# Mutations in a minibinder against a Bacillaceae sporulation protein

The target is a sporulation protein from Bacillaceae.

Target sequence: MTNRRHASYLLIFSICVFLAGCAKETPNSRWSMLKRINPAPIALYTETDGNQEKLVEGIKEETNTISSIYDVAVIKGKKDTLVAYKVKQMARFKMKSIEKELTKKLEAKYPDERFTVSSDFKIFLETIRLWDNIQKPDYSKEKADKRLKEIIQLNNELT

Starting binder sequence: SLEEFIEDLRDYLATLREYKPYHEKLLAESAASGFGDSPDLNAYYREFMAEYEEFEEMLAESEAEAAA

Co-folded model of the target and the binder:
Amino acid sequence: MTNRRHASYLLIFSICVFLAGCAKETPNSRWSMLKRINPAPIALYTETDGNQEKLVEGIKEETNTISSIYDVAVIKGKKDTLVAYKVKQMARFKMKSIEKELTKKLEAKYPDERFTVSSDFKIFLETIRLWDNIQKPDYSKEKADKRLKEIIQLNNELT
Amino acid sequence: SLEEFIEDLRDYLATLREYKPYHEKLLAESAASGFGDSPDLNAYYREFMAEYEEFEEMLAESEAEAAA
């Protein structure tokens, strides 16, 4: 685990450690690397044409166009898409403006989709747990969709 | 300034202190479930705790410096 991103250690980690004087003194970028899970986006209900997979990949890509966002989990159920993310800056004033910007971008690009976007850490953790459970053979799509709705409801209560 | 840094660090740690028991609750629920552990939550918890402990130490050092 400790060196998983070091697959290119000669190119990235070793150089950064010894020659980091060229990088700006920003612990934020190290934080981003250490805290990033970067889960693959999931559509619970897919078709053979691959359109749902392309859709959730596009949603994640669009979310990542916002420079303050650094870790994004996307799970799409039957009707709802949850976009749970973390921001690089911890100032609460920026969290609300980022949320509005993301919502506007996603709704403009995907007008037929229903989004819940959240920077809340508890929601992010809930989303990761659901993502892990979805990988398990005994965890049904119907159970995942129900849990997704519960997480969305929890987000509404926290906001 | 040192005082601004301390205030920002206190605010961040207060947020992490709120999140820590929630993270632990989700891990316990996963361990008790019929669906097994959540490996990504476990890995993330280890990283979360390393960051938490690092910043707790940094706050203590910064507060000691400011009191000098």

Every structure and every effect on binding described here is predicted by computation, not measured.

## The two helices and their connecting loop

Problem 1. Is the binder mutation Phe55Ile predicted to bind better or worse than the baseline, the best design so far (here the starting binder)?

Solution. Worse, so the baseline stays. In helix 2, the binder's Phe55 rests against target Trp31, whereas isoleucine only grazes target Arg30. The smaller side chain probably cannot replace the contact between two aromatic rings.

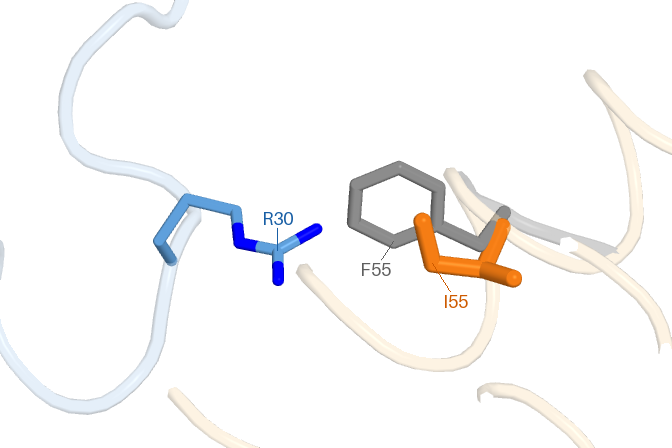
Phe55Ile near target Arg30, with the old binder laid onto the new pose; close-ups show the old side chain gray, the new one orange and target residues blue. In every panel, a dashed line is a polar contact in that particular model; a bond that most other predictions lack is treated as absent in the text.

Problem 2. Should Tyr19Lys/Arg46Ile/Glu47Arg be avoided?

Solution. Yes, predicted binding drops sharply, and the variant has no reliable placement on the target. In the baseline, Tyr19 of helix 1 lies against target Phe121 and Lys122. In helix 2, Arg46 has no steady partner and Glu47 brushes target Leu34 and Lys35. New positive charges near two target lysines may be repelled, but the trial isolates no single mutation.

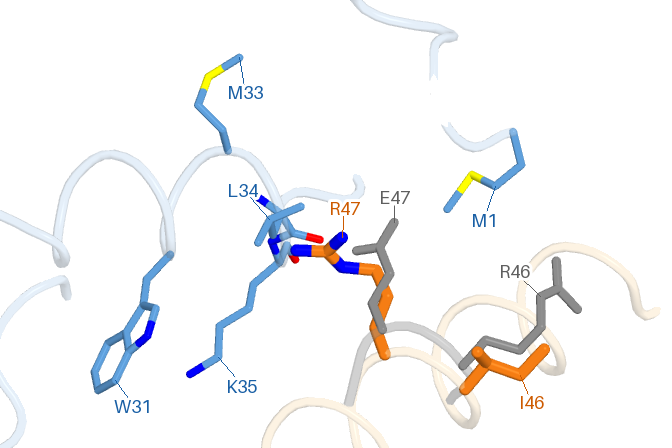
Glu47Arg and Arg46Ile laid onto the earlier pose, with target Trp31, Met33, Leu34 and Lys35.

Problem 3. Does Tyr12Leu/Leu41Pro/Phe48Ser weaken or strengthen predicted binding?

Solution. It weakens predicted binding greatly, leaving no dependable model of the complex. All three original residues touch the target: Tyr12 in helix 1 meets target Trp31, while in helix 2 Leu41 meets target Leu125, Ile128 and Arg129, and Phe48 meets target Phe121. Losing two rings and placing proline in a helix could harm both packing and backbone shape.

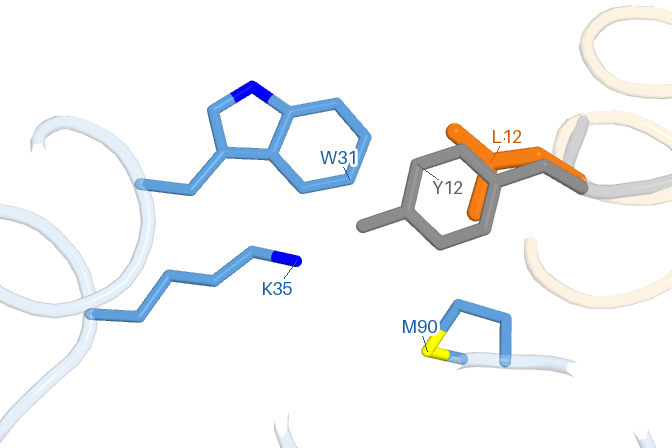
Tyr12Leu laid onto the earlier pose, with target Trp31, Lys35 and Met90.

Problem 4. Does Tyr19Ile/Asp37Leu/Asp40Pro bring about stronger predicted binding than the baseline's?

Solution. No, computed binding is far weaker, and the variant's position is uncertain. The binder loses the Tyr19 ring beside target Phe121 and Lys122. The other mutations alter residues that make backbone hydrogen bonds: Asp37 in the loop to target Lys136, and Asp40 in helix 2 to target Asp132. Proline lacks an amide hydrogen and may disturb this arrangement, though its share of the loss is unknown.

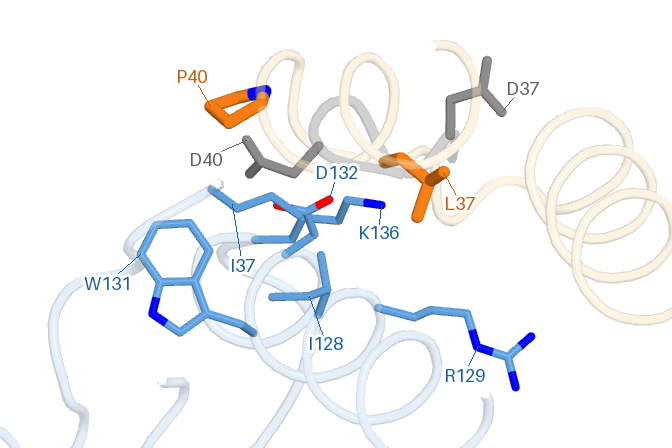
Asp40Pro and Asp37Leu laid onto the earlier pose, near target Trp131, Asp132 and Lys136.

Problem 5. Does Asp8Tyr/Tyr19Asn/Phe35Tyr leave predicted binding better or worse than the baseline's?

Solution. Better in the prediction, and all three mutations carry forward. In helix 1, Tyr8 lightly touches target Gln89, where aspartate has no steady contact, and Asn19 keeps the packing against target Phe121 but not Lys122. In the loop, Tyr35 matches phenylalanine, with a backbone hydrogen bond to target Lys136 and packing against target Asp138, Tyr139 and Lys143. These small changes neither explain the gain nor single out its source.

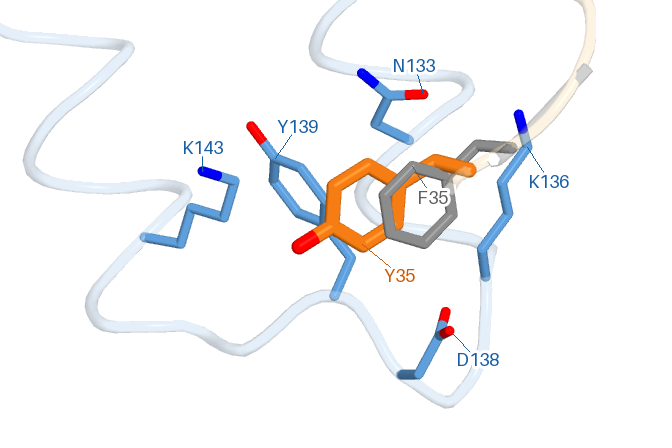
Phe35Tyr among target Lys136, Asp138, Tyr139 and Lys143.

Problem 6. Is Glu47Lys a mutation to avoid?

Solution. Yes, modelled binding falls steeply. In the new baseline, Glu47 of helix 2 lies against target Lys35; with lysine there, no convincing complex emerges. The charge reversal probably turns attraction into repulsion, which would also fit the loss in the trial containing Glu47Arg.

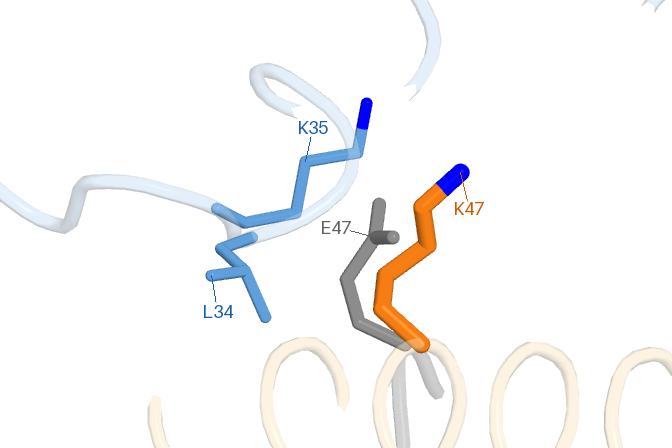
Glu47Lys beside target Leu34 and Lys35.

## In and around the site from target Phe121 to Lys143

Problem 7. Is His23Phe expected to weaken or strengthen binding?

Solution. It strengthens predicted binding and joins the baseline. Both rings reach from helix 1 to target Phe121 and Leu125, and the nonpolar phenylalanine plausibly suits that greasy patch better. The pose also shifts, so the cause may not be purely local. Binder Tyr8 settles against target Gln89, while binder Tyr12, Asp40 and Glu54 lose their respective links to target Arg92, Ile37 and Arg30.

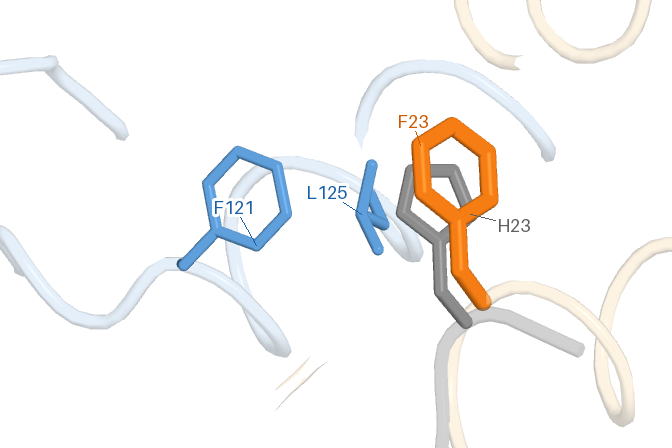
His23Phe beside target Phe121 and Leu125.

Problem 8. Does Ser38Met give stronger computed binding than the baseline?

Solution. No, computed binding weakens. The loop's Ser38 hydrogen-bonds to target Asp132; methionine touches target Arg129, Asp132 and Asn133 but gives up that bond. Binder Tyr35 gains contacts with target Lys136 and Lys143, yet binder Gly36 loses its backbone hydrogen bond to Lys136, and binder Leu41 parts from target Leu125. A small polar residue seems to seat the loop better.

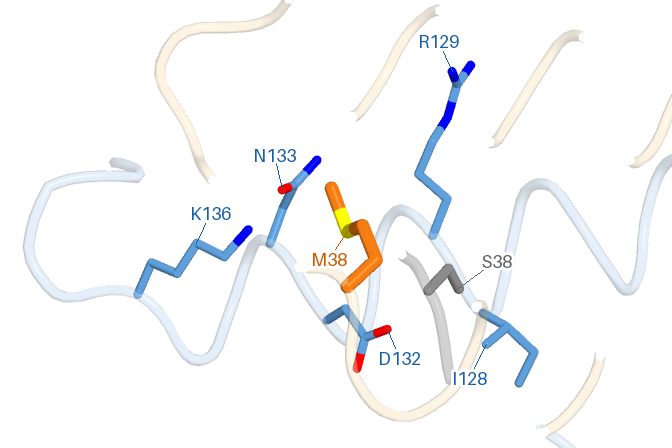
Ser38Met near target Arg129, Asp132, Asn133 and Lys136.

Problem 9. With Leu26Phe, is the design predicted to bind better or worse than the baseline?

Solution. Much worse, by prediction. Leu26 in helix 1 fits against target Leu125 and Glu126, while phenylalanine meets target Leu125 and Arg129 in a shifted pose. Binder Tyr8 gains target Phe93, but binder Asn19 and Tyr35 lose hydrogen bonds to target Lys122 and Lys136, and binder Tyr22 stops packing against target Glu126. The ring may be too bulky to fit without displacing its neighbors.

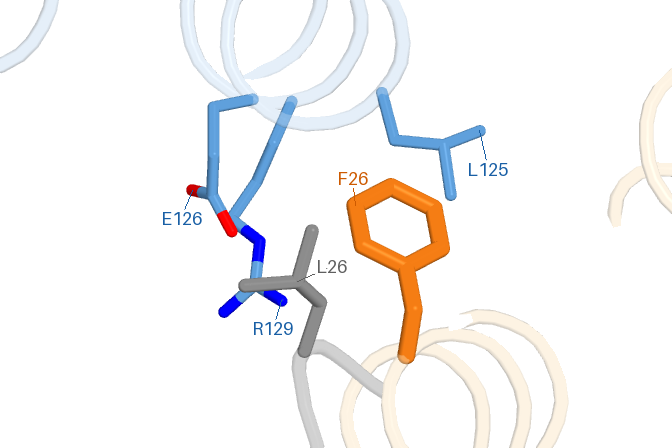
Leu26Phe with target Leu125, Glu126 and Arg129.

Problem 10. Should Ala31Gly/Ser62Met/Glu65Ala be avoided?

Solution. Yes, expected binding drops heavily, and the binder cannot be placed with confidence. Neither Ala31 in helix 1 nor Ser62 and Glu65 in helix 2 steadily touch the target, so contacts do not explain the result. Glycine might destabilize its helix, but it is not tested alone.

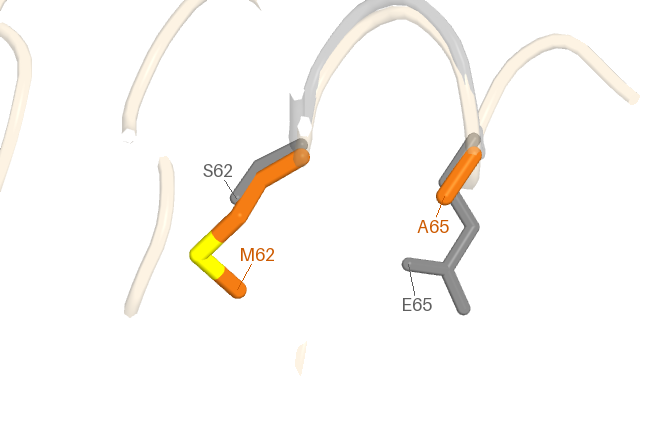
Glu65Ala and Ser62Met laid onto the earlier pose, with no target residue close enough to draw.

Problem 11. Does Leu26Gln weaken or strengthen modelled binding?

Solution. It weakens modelled binding severely, with no trustworthy pose. Glutamine is close to leucine in size but brings a polar amide to where binder Leu26 meets target Leu125 and Glu126. Taken with Leu26Phe, this suggests that the position needs both nonpolar character and a particular shape.

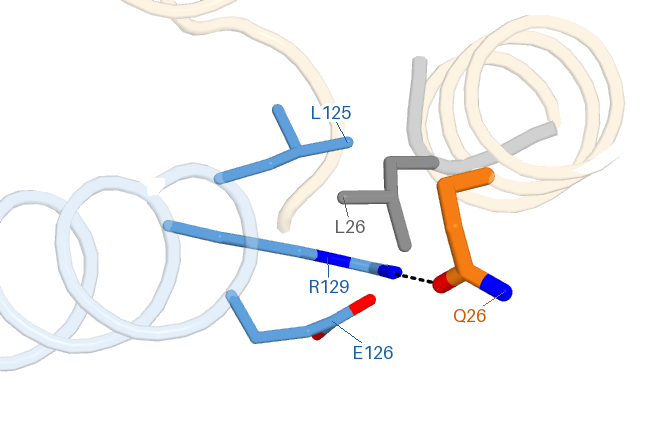
Leu26Gln with target Leu125, Glu126 and Arg129.

Problem 12. Does Phe23Tyr/Pro39His/Tyr44Ile improve on the baseline's predicted binding?

Solution. No, predicted binding is far weaker, and the complex is poorly defined. The first mutation adds a hydroxyl to the binder ring facing target Phe121 and Leu125, and the second replaces a helix 2 proline touching target Asp132. The third removes a tyrosine that contacts target Leu34, Ile37, Phe121, Phe124 and Leu125 and hydrogen-bonds to target Lys86. Isoleucine is unlikely to fill that role, but any of the three could contribute.

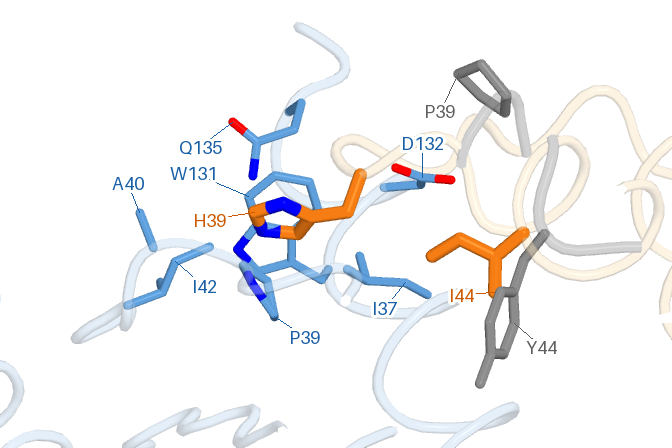
Tyr44Ile and Pro39His laid onto the earlier pose, near target Ile37, Trp131, Asp132 and Gln135.

Problem 13. Does Tyr35Leu leave computed binding better or worse than the baseline's?

Solution. Computed binding is worse. This loop position keeps its backbone hydrogen bond to target Lys136 and its contact with target Tyr139, but leucine no longer reaches target Asp138 or Lys143. A broad aromatic ring apparently covers this surface more fully.

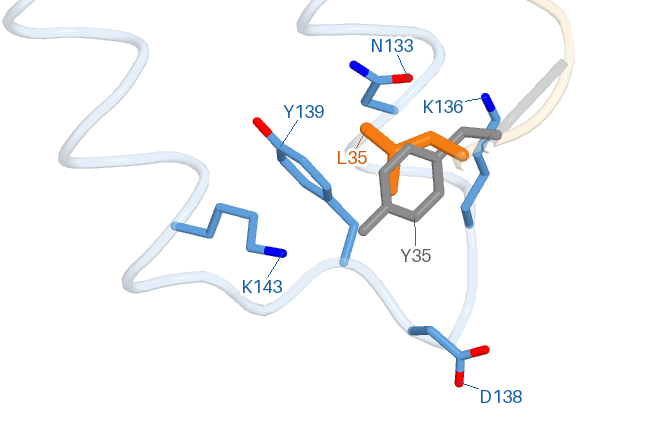
Tyr35Leu among target Lys136, Asp138, Tyr139 and Lys143.

Problem 14. Is Leu26Tyr best avoided?

Solution. Yes, predicted binding falls a long way, and no reliable pose remains. Tyrosine brings both bulk and a polar group to the binder's contact with target Leu125 and Glu126. All three replacements of binder Leu26 thus point to a site suited to a compact aliphatic side chain.

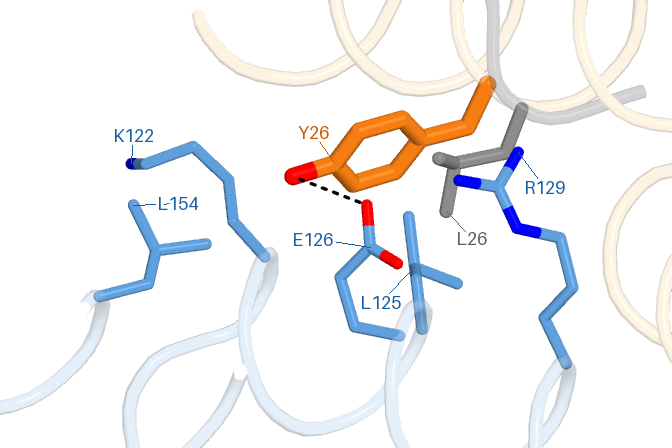
Leu26Tyr near target Lys122, Leu125, Glu126 and Arg129.

Problem 15. Is Asp40Ile predicted to weaken or strengthen binding?

Solution. It strengthens predicted binding and is carried forward. Early in helix 2, Asp40 makes a backbone hydrogen bond to target Asp132 but also holds a like charge close to it. Isoleucine loses the bond and nestles against target Ile37, Ile128, Trp131 and Asp132, so relieved repulsion and added nonpolar packing are likely reasons.

The pose shifts too. Binder Tyr8 hydrogen-bonds to the backbone of target Gln89, and binder Tyr12 regains target Arg92. Binder Tyr35 now leans on target Lys136, giving up its backbone bond there and its packing with target Tyr139 and Lys143.

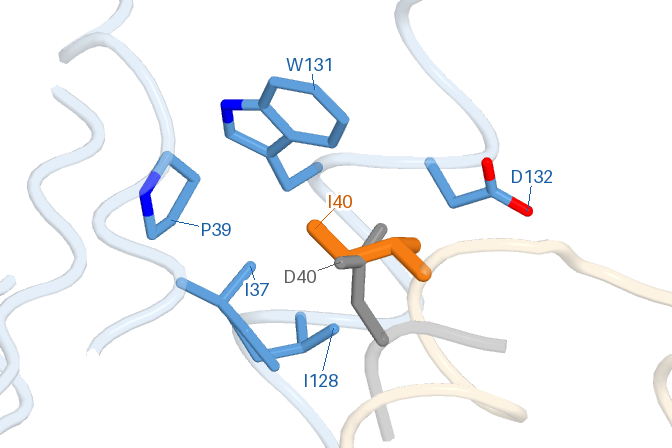
Asp40Ile among target Ile37, Pro39, Ile128, Trp131 and Asp132.

## Along the flanks of the helices

Problem 16. Does Glu57Trp bring about stronger expected binding than the baseline's?

Solution. No; expected binding roughly matches the baseline, which stays unchanged. Neither side chain at this helix 2 position makes steady contact with the target. A large hydrophobic group presumably adds little without a surface to meet.

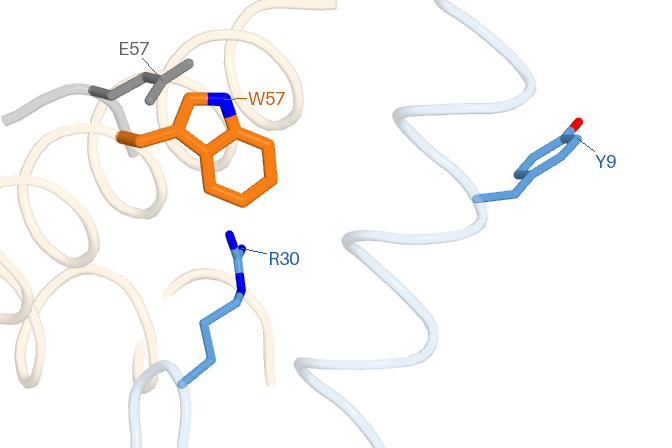
Glu57Trp with target Tyr9 and Arg30.

Problem 17. Does Tyr22Glu make predicted binding better or worse?

Solution. The prediction is worse. Tyr22 in helix 1 lies along target Lys122 and hydrogen-bonds to target Glu126, whereas glutamate only skims that lysine. Binder Glu18 also loses its salt bridge to it, and binder Asn19 its hydrogen bond. A carboxylate cannot donate the bond that tyrosine does, and target Glu126 may repel it.

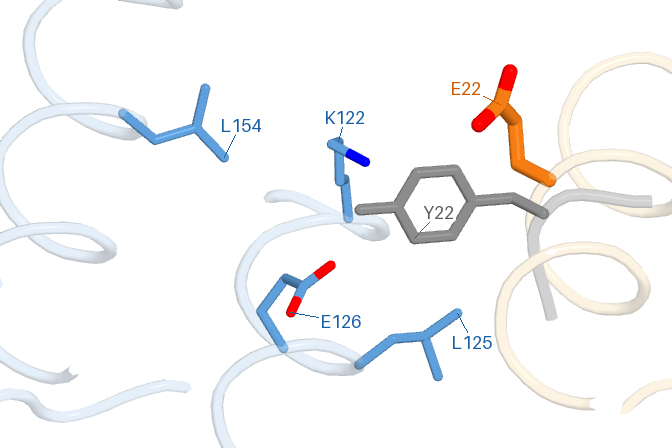
Tyr22Glu near target Lys122, Leu125, Glu126 and Leu154.

Problem 18. Should Phe5Trp be avoided?

Solution. Not necessarily; it is predicted to be about neutral, though it is not kept. Phe5 in helix 1 has no steady target partner, and tryptophan just brushes target Leu11, probably too lightly to matter.

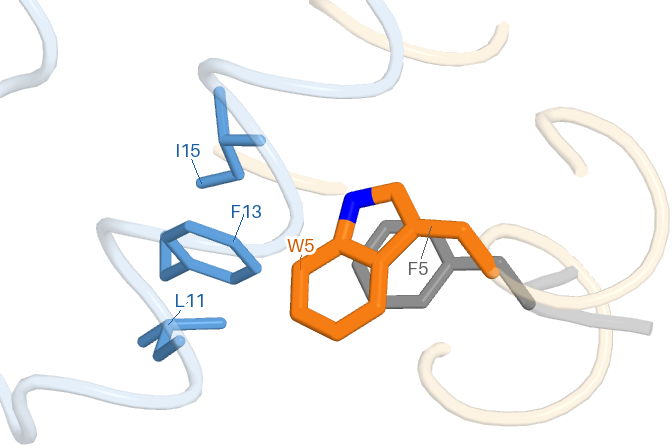
Phe5Trp with target Leu11, Phe13 and Ile15.

Problem 19. Does Glu54Gln weaken or strengthen computed binding?

Solution. Neither; computed binding holds about steady, and the baseline stands. Glu54 in helix 2 forms a salt bridge with target Arg30, while glutamine touches target Phe18 in a shifted pose. Either the bridge contributes little or the new arrangement makes up for it.

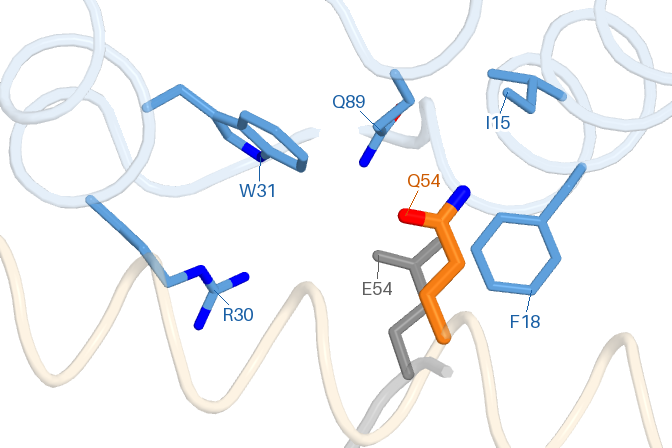
Glu54Gln near target Phe18, Arg30, Trp31 and Gln89.

## The interface as a whole

The best design overall is the one from trial 15, carrying Asp8Tyr/Tyr19Asn/His23Phe/Phe35Tyr/Asp40Ile. It is predicted to bind far better than the starting binder.

Final binder sequence: SLEEFIEYLRDYLATLRENKPYFEKLLAESAASGYGDSPILNAYYREFMAEYEEFEEMLAESEAEAAA

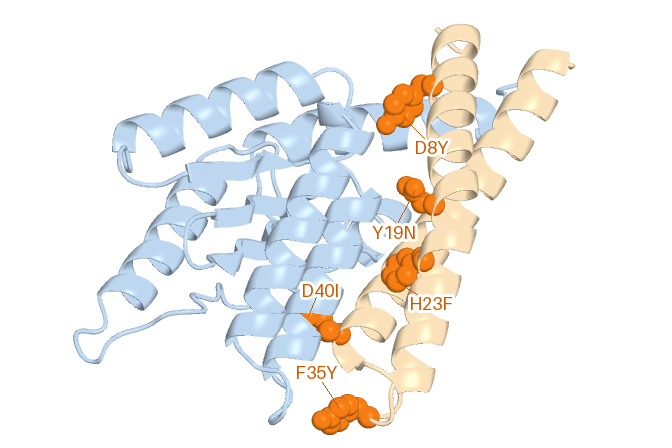
The final complex, with the target pale blue, the binder pale orange and the side chains that differ from the start as orange spheres.

The predictions favor a nonpolar binder face against target Phe121, Leu125, Ile128 and Trp131. Single mutations support phenylalanine at binder position 23, leucine at 26 and isoleucine at 40. Binder Leu41, Tyr44 and Phe48 extend this face, though they are changed only in combinations, as are Tyr8 and Asn19.

Around that core, the predictions favor aromatic rings at binder positions 35 and 55, tyrosine at 22 to bond with target Glu126, and a small serine at 38 to bond with target Asp132. They also favor glutamate over lysine at binder position 47, which pairs with target Lys86 in the final model.

On the binder, the predictions argue against an aromatic or polar residue at 26, a positive charge at 47, a long nonpolar side chain at 38, and acids at 22 or 40 beside the target's own carboxylates. New prolines or glycines in the helices are suspect, although never tested alone. Enlarging residues that scarcely reach the target, as at binder positions 5 and 57, brings no expected gain.